# Designing an antibody Fv against mRpL10

The target is large ribosomal subunit protein uL10m (mRpL10) from Drosophila melanogaster.

Target sequence (residues named without a prefix): RGKINIQRPKAPHYERARVVAVTQPKYPELPKAKSCFKTRAERTQQQQENPYNEIIAREVRNWLDHSRLVAFFHLSSITADDIFRVRVQLHKQNLHLKSYGSKIIEQAVKNTRYEAIVPLFHSNHCIVFSPDPEKTAALLRIVRRVPQMVLLGGIVEETMLSRNQLVAYAQMPGLHAVQAQLVQTLSQAPGHLIQQLQAHQNSFVQVLDVHAKNQMNEETPKST

Starting Fv (heavy chain H: and light chain L:, each numbered sequentially): VH: QVELVQSGAEVKKPGESLKISCKGSGYSFTDYWIGWVRQAPGKGLEWMGIIYPGDSDTRYSPSFQGQVTISADKSISTAYLQWSSLKASDTAMYYCARSYYDWTELDYWGQGTLVTVSS VL: DIALTQPASVSGSPGQSITISCTGTSSDVGGYDYVSWYQQHPGKAPKLMIYDVSNRPSGVSNRFSGSKSGNTASLTISGLQAEDEADYYCSSYDSSSTPYVFGGGTKLTVL

Predicted complex (target, then binder):
Amino acid sequence: RGKINIQRPKAPHYERARVVAVTQPKYPELPKAKSCFKTRAERTQQQQENPYNEIIAREVRNWLDHSRLVAFFHLSSITADDIFRVRVQLHKQNLHLKSYGSKIIEQAVKNTRYEAIVPLFHSNHCIVFSPDPEKTAALLRIVRRVPQMVLLGGIVEETMLSRNQLVAYAQMPGLHAVQAQLVQTLSQAPGHLIQQLQAHQNSFVQVLDVHAKNQMNEETPKST
Amino acid sequence: QVELVQSGAEVKKPGESLKISCKGSGYSFTDYWIGWVRQAPGKGLEWMGIIYPGDSDTRYSPSFQGQVTISADKSISTAYLQWSSLKASDTAMYYCARSYYDWTELDYWGQGTLVTVSS
Amino acid sequence: DIALTQPASVSGSPGQSITISCTGTSSDVGGYDYVSWYQQHPGKAPKLMIYDVSNRPSGVSNRFSGSKSGNTASLTISGLQAEDEADYYCSSYDSSSTPYVFGGGTKLTVL
């Protein structure tokens, strides 16, 4: 970031080395992992095909495949101490903050339905993964106090959601409660059940849309 | 709905041990930090330490490190503040309070536990 | 330990506006927007009045407002009422040594 300095302030690069050390043979070979490439020109040309990039891209795919909640953020300038504190707070809620290079993200989602997320990574960014989609509200509450993290959108249960949809999702009662209410309605009403279900679904969606818009407008309620 | 209920007032002699409690209800106990705040008679508020009951992550103010023990039993939604050997200077009101974050914003407070240490 | 600096007392007449200051350093009040204010009546537990510099919790009168400039946070109480007579404490995150720092407290007297 500065200039010629030691290096870009980049946890992802350092974390890649750690991930390799955990999943691969001992690290002492790694200072010479660059030594698989003899010249600067070859090294620069080979970096996109670097086997460590493939391992990290595979890690990203694994997180995407095993996370029922994924949230994408734009990341403004933030100190290493502050981002570490945010990572710890998120981790206590089973929310896993990761930062990866945009090329690694592109490589990870290549030939998947998630290729559409690549434009989100044109700027500095981070991703939060979780196996628990009910933690979406906890995520938003934590990042509310971190203006350097700006929500761009996410994936919930393999469905891509916009920022507004993800915020609205966070305020819904649990899916199990909604499904239980639907089952109760089916058991009780033989006659006009379909009409009542459609009315409930339409009303619920409409409430979510209004609520999401009110949050974006920050207290300009239209109506109840 | 959110409520923190502390154990009753204590009168103790120097050298005795004491464990006071703070029971949380009306919220997910393991998702919030519990902090302990001391207030000596006629004095201001002093932060003592905090605990995250979900994983027992515990942090102490330097002034109280080694002087008290903060713990929690998440199965009964209760946090504890404990002394192994009380001193007269420990005479104070002790509050527990809840925070979603590991810093500031103590949004709900217990009623306080008065501890009196005298010979 | 380091406390945030508050005046020991302030006073005002009913209907006036008063301001209580809370001065810290760049490692706490100046460096972060994590300043809170608490009101404590005699014999009672403190009550959170302001968080994140300027936000009011639900149920707190809009007569209470907060702001910050540089290393100094301010609590302003407009339309002063007799029930506002209490002790007021600020607190802040402190990146240098402890996560919590309380001010020394300010006694507000309504004349």

All structures and binding effects here come from computation, not measurement.

## The heavy-chain aromatics

Problem: After H:W33D, does the Fv bind the target more or less avidly?

Solution: Less avidly, the prediction suggests. H:Trp33 rests against Lys92, whereas the mutant cannot be placed reliably on the target. A broad ring probably covers the lysine's hydrocarbon stem in a way that a short aspartate cannot, despite its complementary charge. The starting design remains the parent, the best design so far.

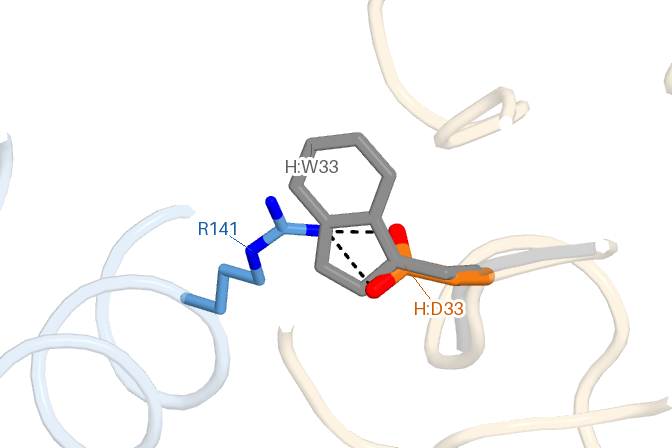
H:W33D is shown with target Arg141, with the old side chain gray, the new one orange and the target blue. These views use one predicted model apiece and draw its polar contacts as dashes; the text counts only contacts that most of the models share.

Problem: H:Y100F would impair recognition of the target. True?

Solution: Not true; predicted recognition improves greatly. H:Tyr100 hydrogen-bonds to the Ala138 backbone and, through its own backbone, to Gln89. In a shifted pose, H:Phe100 gives up those bonds, stays against Arg141 and Ile142, and also packs against Gln93 and Ala138. This patch seems to suit a nonpolar ring, perhaps because burying the hydroxyl costs more than its bond repays. This mutant becomes the parent.

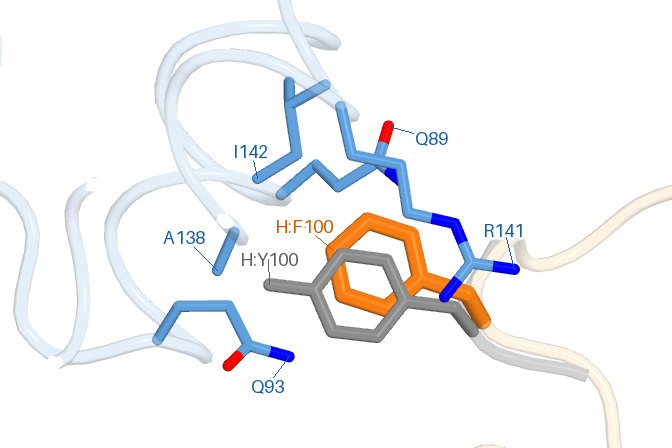
H:Y100F is shown with target Gln89, Gln93, Ala138, Arg141 and Ile142.

## CDR-L1 and its surroundings

Problem: Is it correct to say that L:D33N + L:Y34F outperforms the parent in binding?

Solution: Incorrect; modelled performance is on par. Neither L:Asp33 nor L:Asn33 holds a lasting contact. The pose shifts, and L:Phe34 still lies against Arg145 but lacks the tyrosine's hydrogen bond to that residue's backbone. The bond appears dispensable here, and the parent is retained.

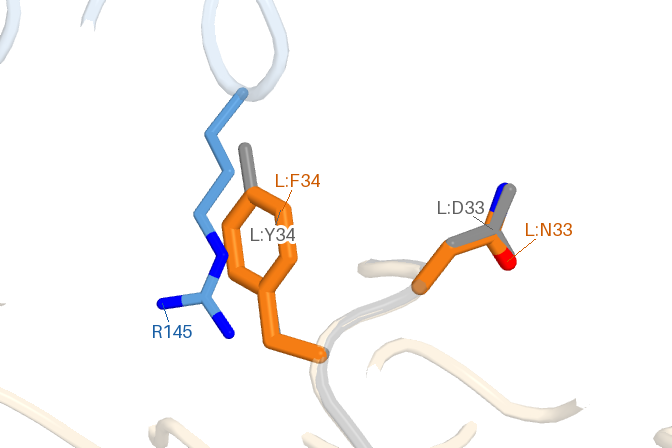
L:D33N + L:Y34F is shown with target Arg145.

Problem: Does the L:Y32W + L:D33N mutant lose affinity for the target?

Solution: Yes, predicted affinity falls. Neither position engages the target consistently in the parent. Now L:Trp32 meets Asp82 and Val146, while L:Asn33 leans on Arg145 and hydrogen-bonds to the backbones of Arg144 and Arg145.

The pose moves, however. Although H:Tyr101 gains contacts, H:Asp31 loses its bonds to Gln93 and Lys135, and H:Tyr52 its bond to the Lys92 backbone. The new contacts may not repay this rearrangement, and both substitutions are dropped.

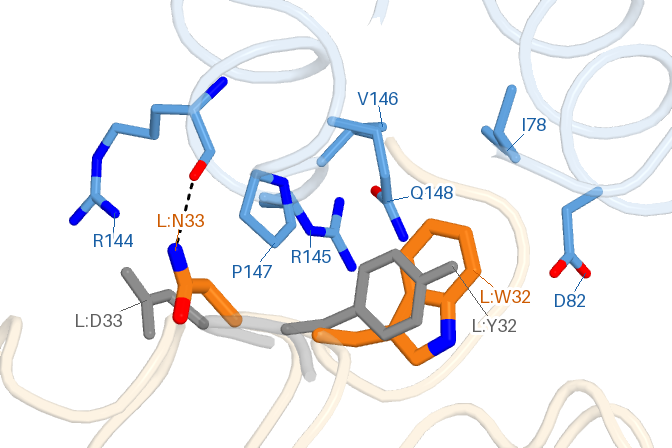
L:Y32W + L:D33N is shown with target residues including Asp82, Arg144, Arg145 and Val146.

Problem: How would H:L106F + L:V29I + L:D33N + L:S36N + L:S96Y change the interaction?

Solution: It likely wouldn't change it, according to the prediction. These positions lack stable target contacts before and after, apart from L:Asn33 grazing Arg145. A shifted pose brings L:Tyr93 against Arg85 but puts H:Arg59 near the similarly charged Lys92, effects that may cancel. The parent stays.

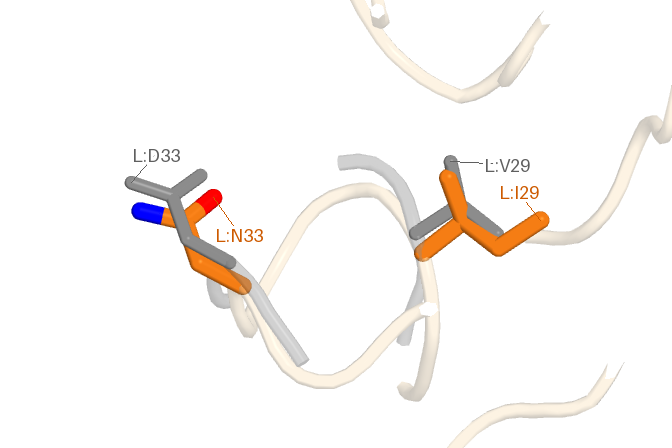
L:V29I + L:D33N is shown, with no target residue near enough to draw.

## CDR-H3 and the neighboring light-chain loops

Problem: What is the effect of H:T30D + H:Y101L + L:S96Y on binding?

Solution: Neutral, as computed. H:Tyr101 hydrogen-bonds to Arg144 and the Arg141 backbone and lies against Arg141 and Arg145. H:Leu101 instead packs against Arg141 and Ile142, with its backbone bonding to Gln89. H:Asp30 stays unengaged, and L:Tyr96 only brushes Ser223.

As the pose shifts, H:Asp102 gains a salt bridge to Arg145, but H:Phe100 leaves Ile142. Gains and losses seem to balance, and nothing is carried forward.

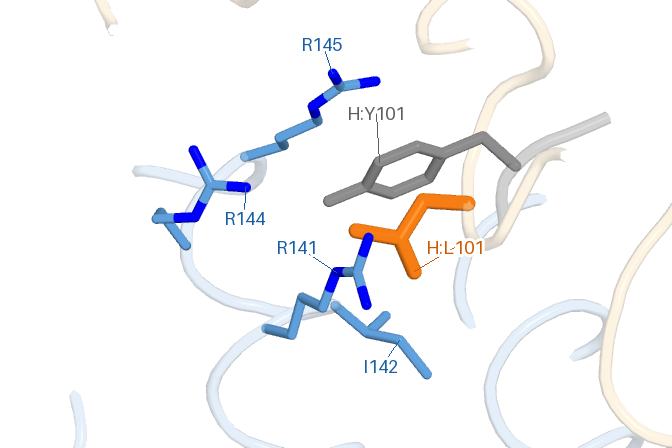
H:Y101L is shown with target Arg141, Ile142, Arg144 and Arg145.

Problem: After H:Y101L + H:L106F + L:S36N + L:S96Y, does the Fv bind more or less avidly?

Solution: Far more avidly, it seems from the model. H:Leu101 trades the tyrosine's hydrogen bonds for packing against Gln89, Ile142 and Arg145. L:Tyr96 reaches Phe84 and Arg85, where serine had no lasting contact. H:Phe106 and L:Asn36 remain unengaged.

In the new pose, H:Trp33 bonds to Gln89, H:Trp103 meets Val86 and L:Tyr32 bonds to Asp82. H:Asp31 releases its bonds to Gln93 and Lys135, and H:Tyr52 its bond to the Lys92 backbone. Each substitution has already appeared in a neutral mutant, so the combination probably enables this fit. This mutant becomes the parent.

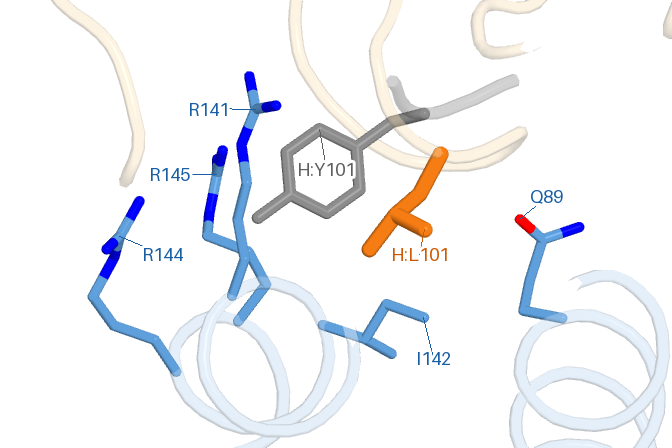
H:Y101L is shown with target Gln89, Arg141, Ile142, Arg144 and Arg145.

Problem: L:V29I + L:D33N would impair recognition of the target. True?

Solution: Not true; predicted recognition stays steady. Neither position has a stable hold on the target before or after. Contacts appear elsewhere, including a salt bridge from H:Asp102 to Arg85, without evident benefit. The parent is kept.

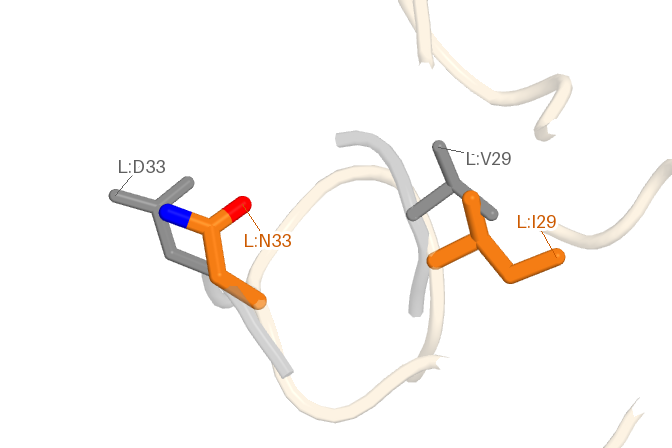
L:V29I + L:D33N is shown, with no target residue within drawing range.

Problem: Is it correct to say that H:D102Y + L:N36H outperforms the parent in binding?

Solution: Incorrect; computed performance is on par. H:Asp102 only skims Gln89, whereas H:Tyr102 lies against Arg85, and L:His36 just reaches Arg145. Aromatic rings often pair well with arginine, but neither this contact nor those gained by H:Asp31 and H:Asp55 bring a net advantage. The parent stands.

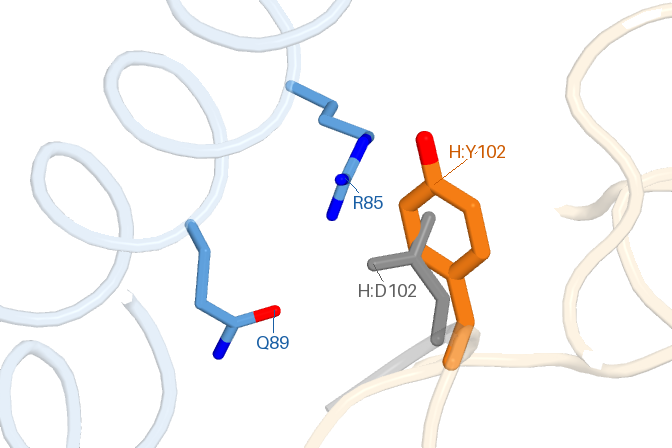
H:D102Y is shown with target Arg85 and Gln89.

Problem: Does the H:E105D + L:N36H + L:N55D + L:D94T mutant lose affinity?

Solution: Yes, it is predicted to lose affinity. H:Asp105 preserves the glutamate's salt bridge to Arg145, L:His36 grazes that arginine, and L:Thr94 stays unengaged. L:Asp55 puts a negative charge near Glu219, where asparagine had no lasting contact. Repulsion or the shorter reach of H:Asp105 may outweigh new contacts around Arg145, though neither cause is isolated. The parent is unchanged.

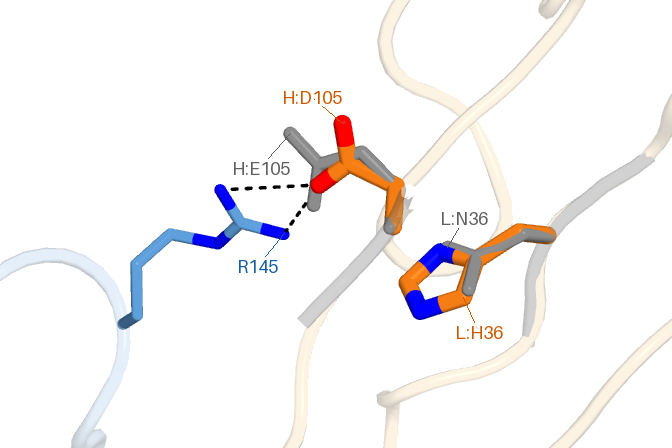
H:E105D + L:N36H is shown with target Arg145.

Problem: How would H:T104G change the interaction with the target?

Solution: It would weaken it greatly, by prediction. H:Thr104 presses against Arg145, which glycine hardly reaches. The pose shifts, restoring the earlier bonds of H:Asp31 and H:Tyr52 but taking H:Trp103 off Val86. Removing the side chain plausibly costs packing and loosens the loop in this parent, which is retained.

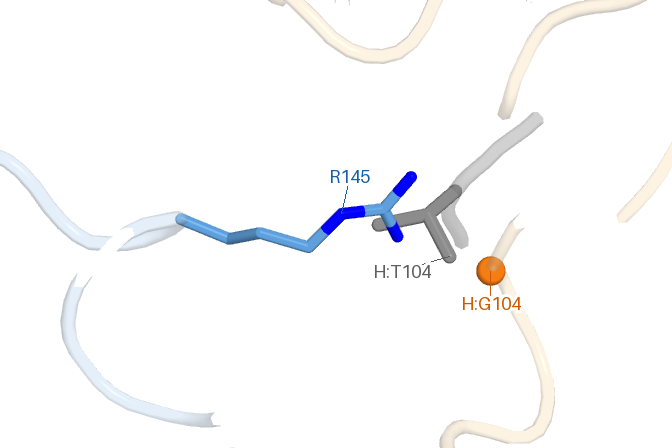
H:T104G is shown with target Arg145.

Problem: What is the effect of H:D102Y + H:T104G + L:D94T on binding?

Solution: Positive, as modelled. H:Gly104 again gives up most contact with Arg145, and L:Thr94, like the aspartate before it, has no steady partner. But the H:Tyr102 backbone bonds to Gln89, which H:Asp102 only skimmed. The H:Phe100 backbone also bonds to Gln89, while H:Trp103 gains packing against Ile142 and a bond to the Arg145 backbone.

Glycine is harmful alone, so its flexibility may help only with suitable neighbors. No single substitution can take the credit, and all three pass into the new parent.

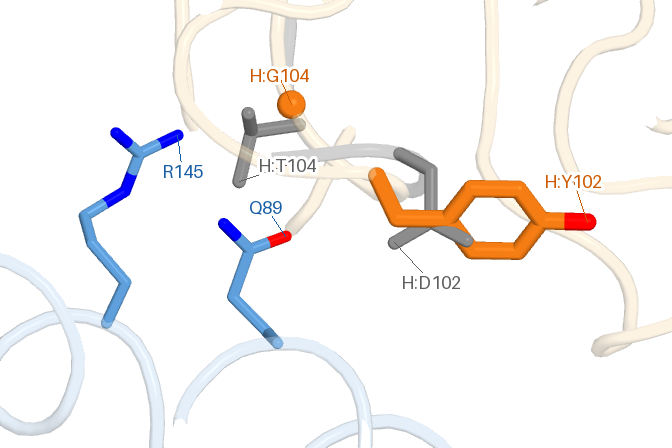
H:D102Y + H:T104G is shown with target Gln89 and Arg145.

## CDR-H1 and CDR-H2

Problem: After H:D31N, does the Fv bind more or less avidly?

Solution: Apparently neither; predicted binding looks unchanged. Aspartate and asparagine both make only glancing contact with Gln93, so the charge seems unimportant in this pose. The parent keeps H:Asp31.

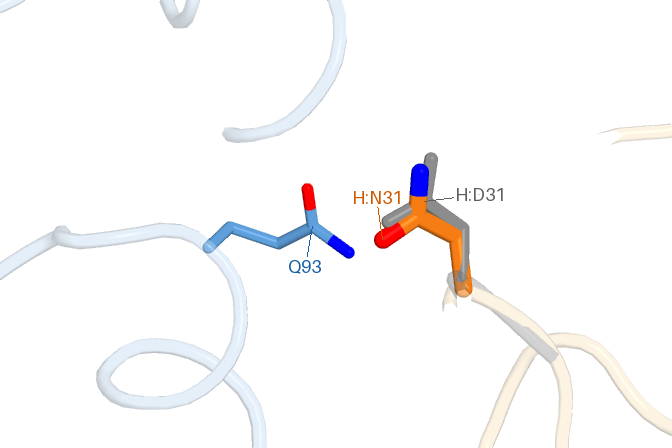
H:D31N is shown with target Gln93.

Problem: H:W33L + H:D57R would impair recognition of the target. True?

Solution: True; recognition is expected to be severely impaired. In the parent, H:Trp33 bonds to Gln89 and rests against Lys92, while H:Asp57 packs against that lysine and forms a salt bridge with it. The mutant has no dependable pose. Leucine removes the ring and its hydrogen-bond donor, and arginine could repel Lys92, so either or both may be responsible. Neither is kept.

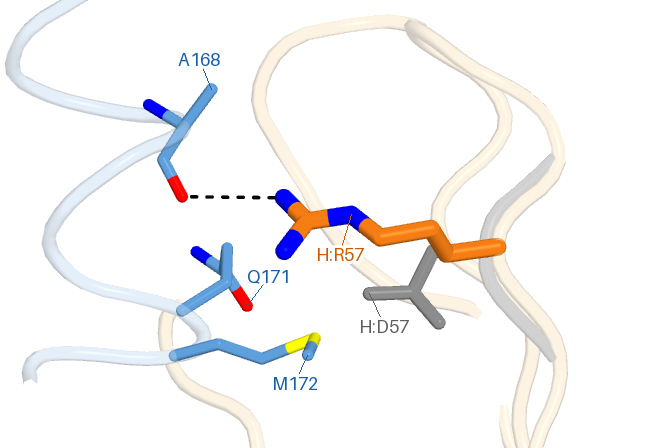
H:D57R is shown with target Ala168, Gln171 and Met172.

## The whole interface

The best design carries H:Y100F + H:Y101L + H:D102Y + H:T104G + H:L106F + L:S36N + L:D94T + L:S96Y and is predicted to bind far better than the start.

Its sequence: VH: QVELVQSGAEVKKPGESLKISCKGSGYSFTDYWIGWVRQAPGKGLEWMGIIYPGDSDTRYSPSFQGQVTISADKSISTAYLQWSSLKASDTAMYYCARSFLYWGEFDYWGQGTLVTVSS VL: DIALTQPASVSGSPGQSITISCTGTSSDVGGYDYVNWYQQHPGKAPKLMIYDVSNRPSGVSNRFSGSKSGNTASLTISGLQAEDEADYYCSSYTSYSTPYVFGGGTKLTVL

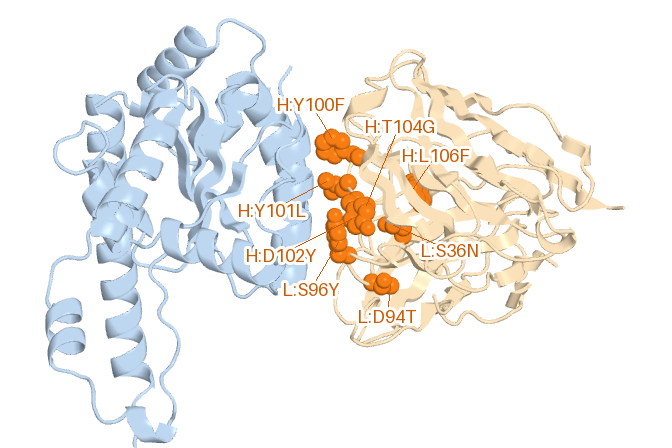
The final complex is shown with the target pale blue, the binder pale orange and side chains that differ from the start as orange spheres.

The predictions favor a nonpolar CDR-H3 surface around Ile142, made of H:Phe100, H:Leu101 and H:Trp103, with the loop's backbone bonding to Gln89. Of these residues, only phenylalanine's advantage over tyrosine is demonstrated in isolation.

They also favor rings and acids around the target's basic residues. Lys92 lies among H:Trp33, H:Tyr52, H:Asp55 and H:Asp57. Arg145 pairs with H:Glu105 and L:Asp52, flanked by L:Tyr34 and L:Tyr51. Further tyrosines extend the interface, with L:Tyr32 at Asp82, L:Tyr93 at Arg85 and L:Tyr96 at Phe84 and Arg85.

The predictions argue against shrinking H:Trp33 or introducing H:Gly104 on its own, and more tentatively against placing like charges near Lys92 or Glu219. They favor combinations that fit together, since added contacts alone often bring no gain.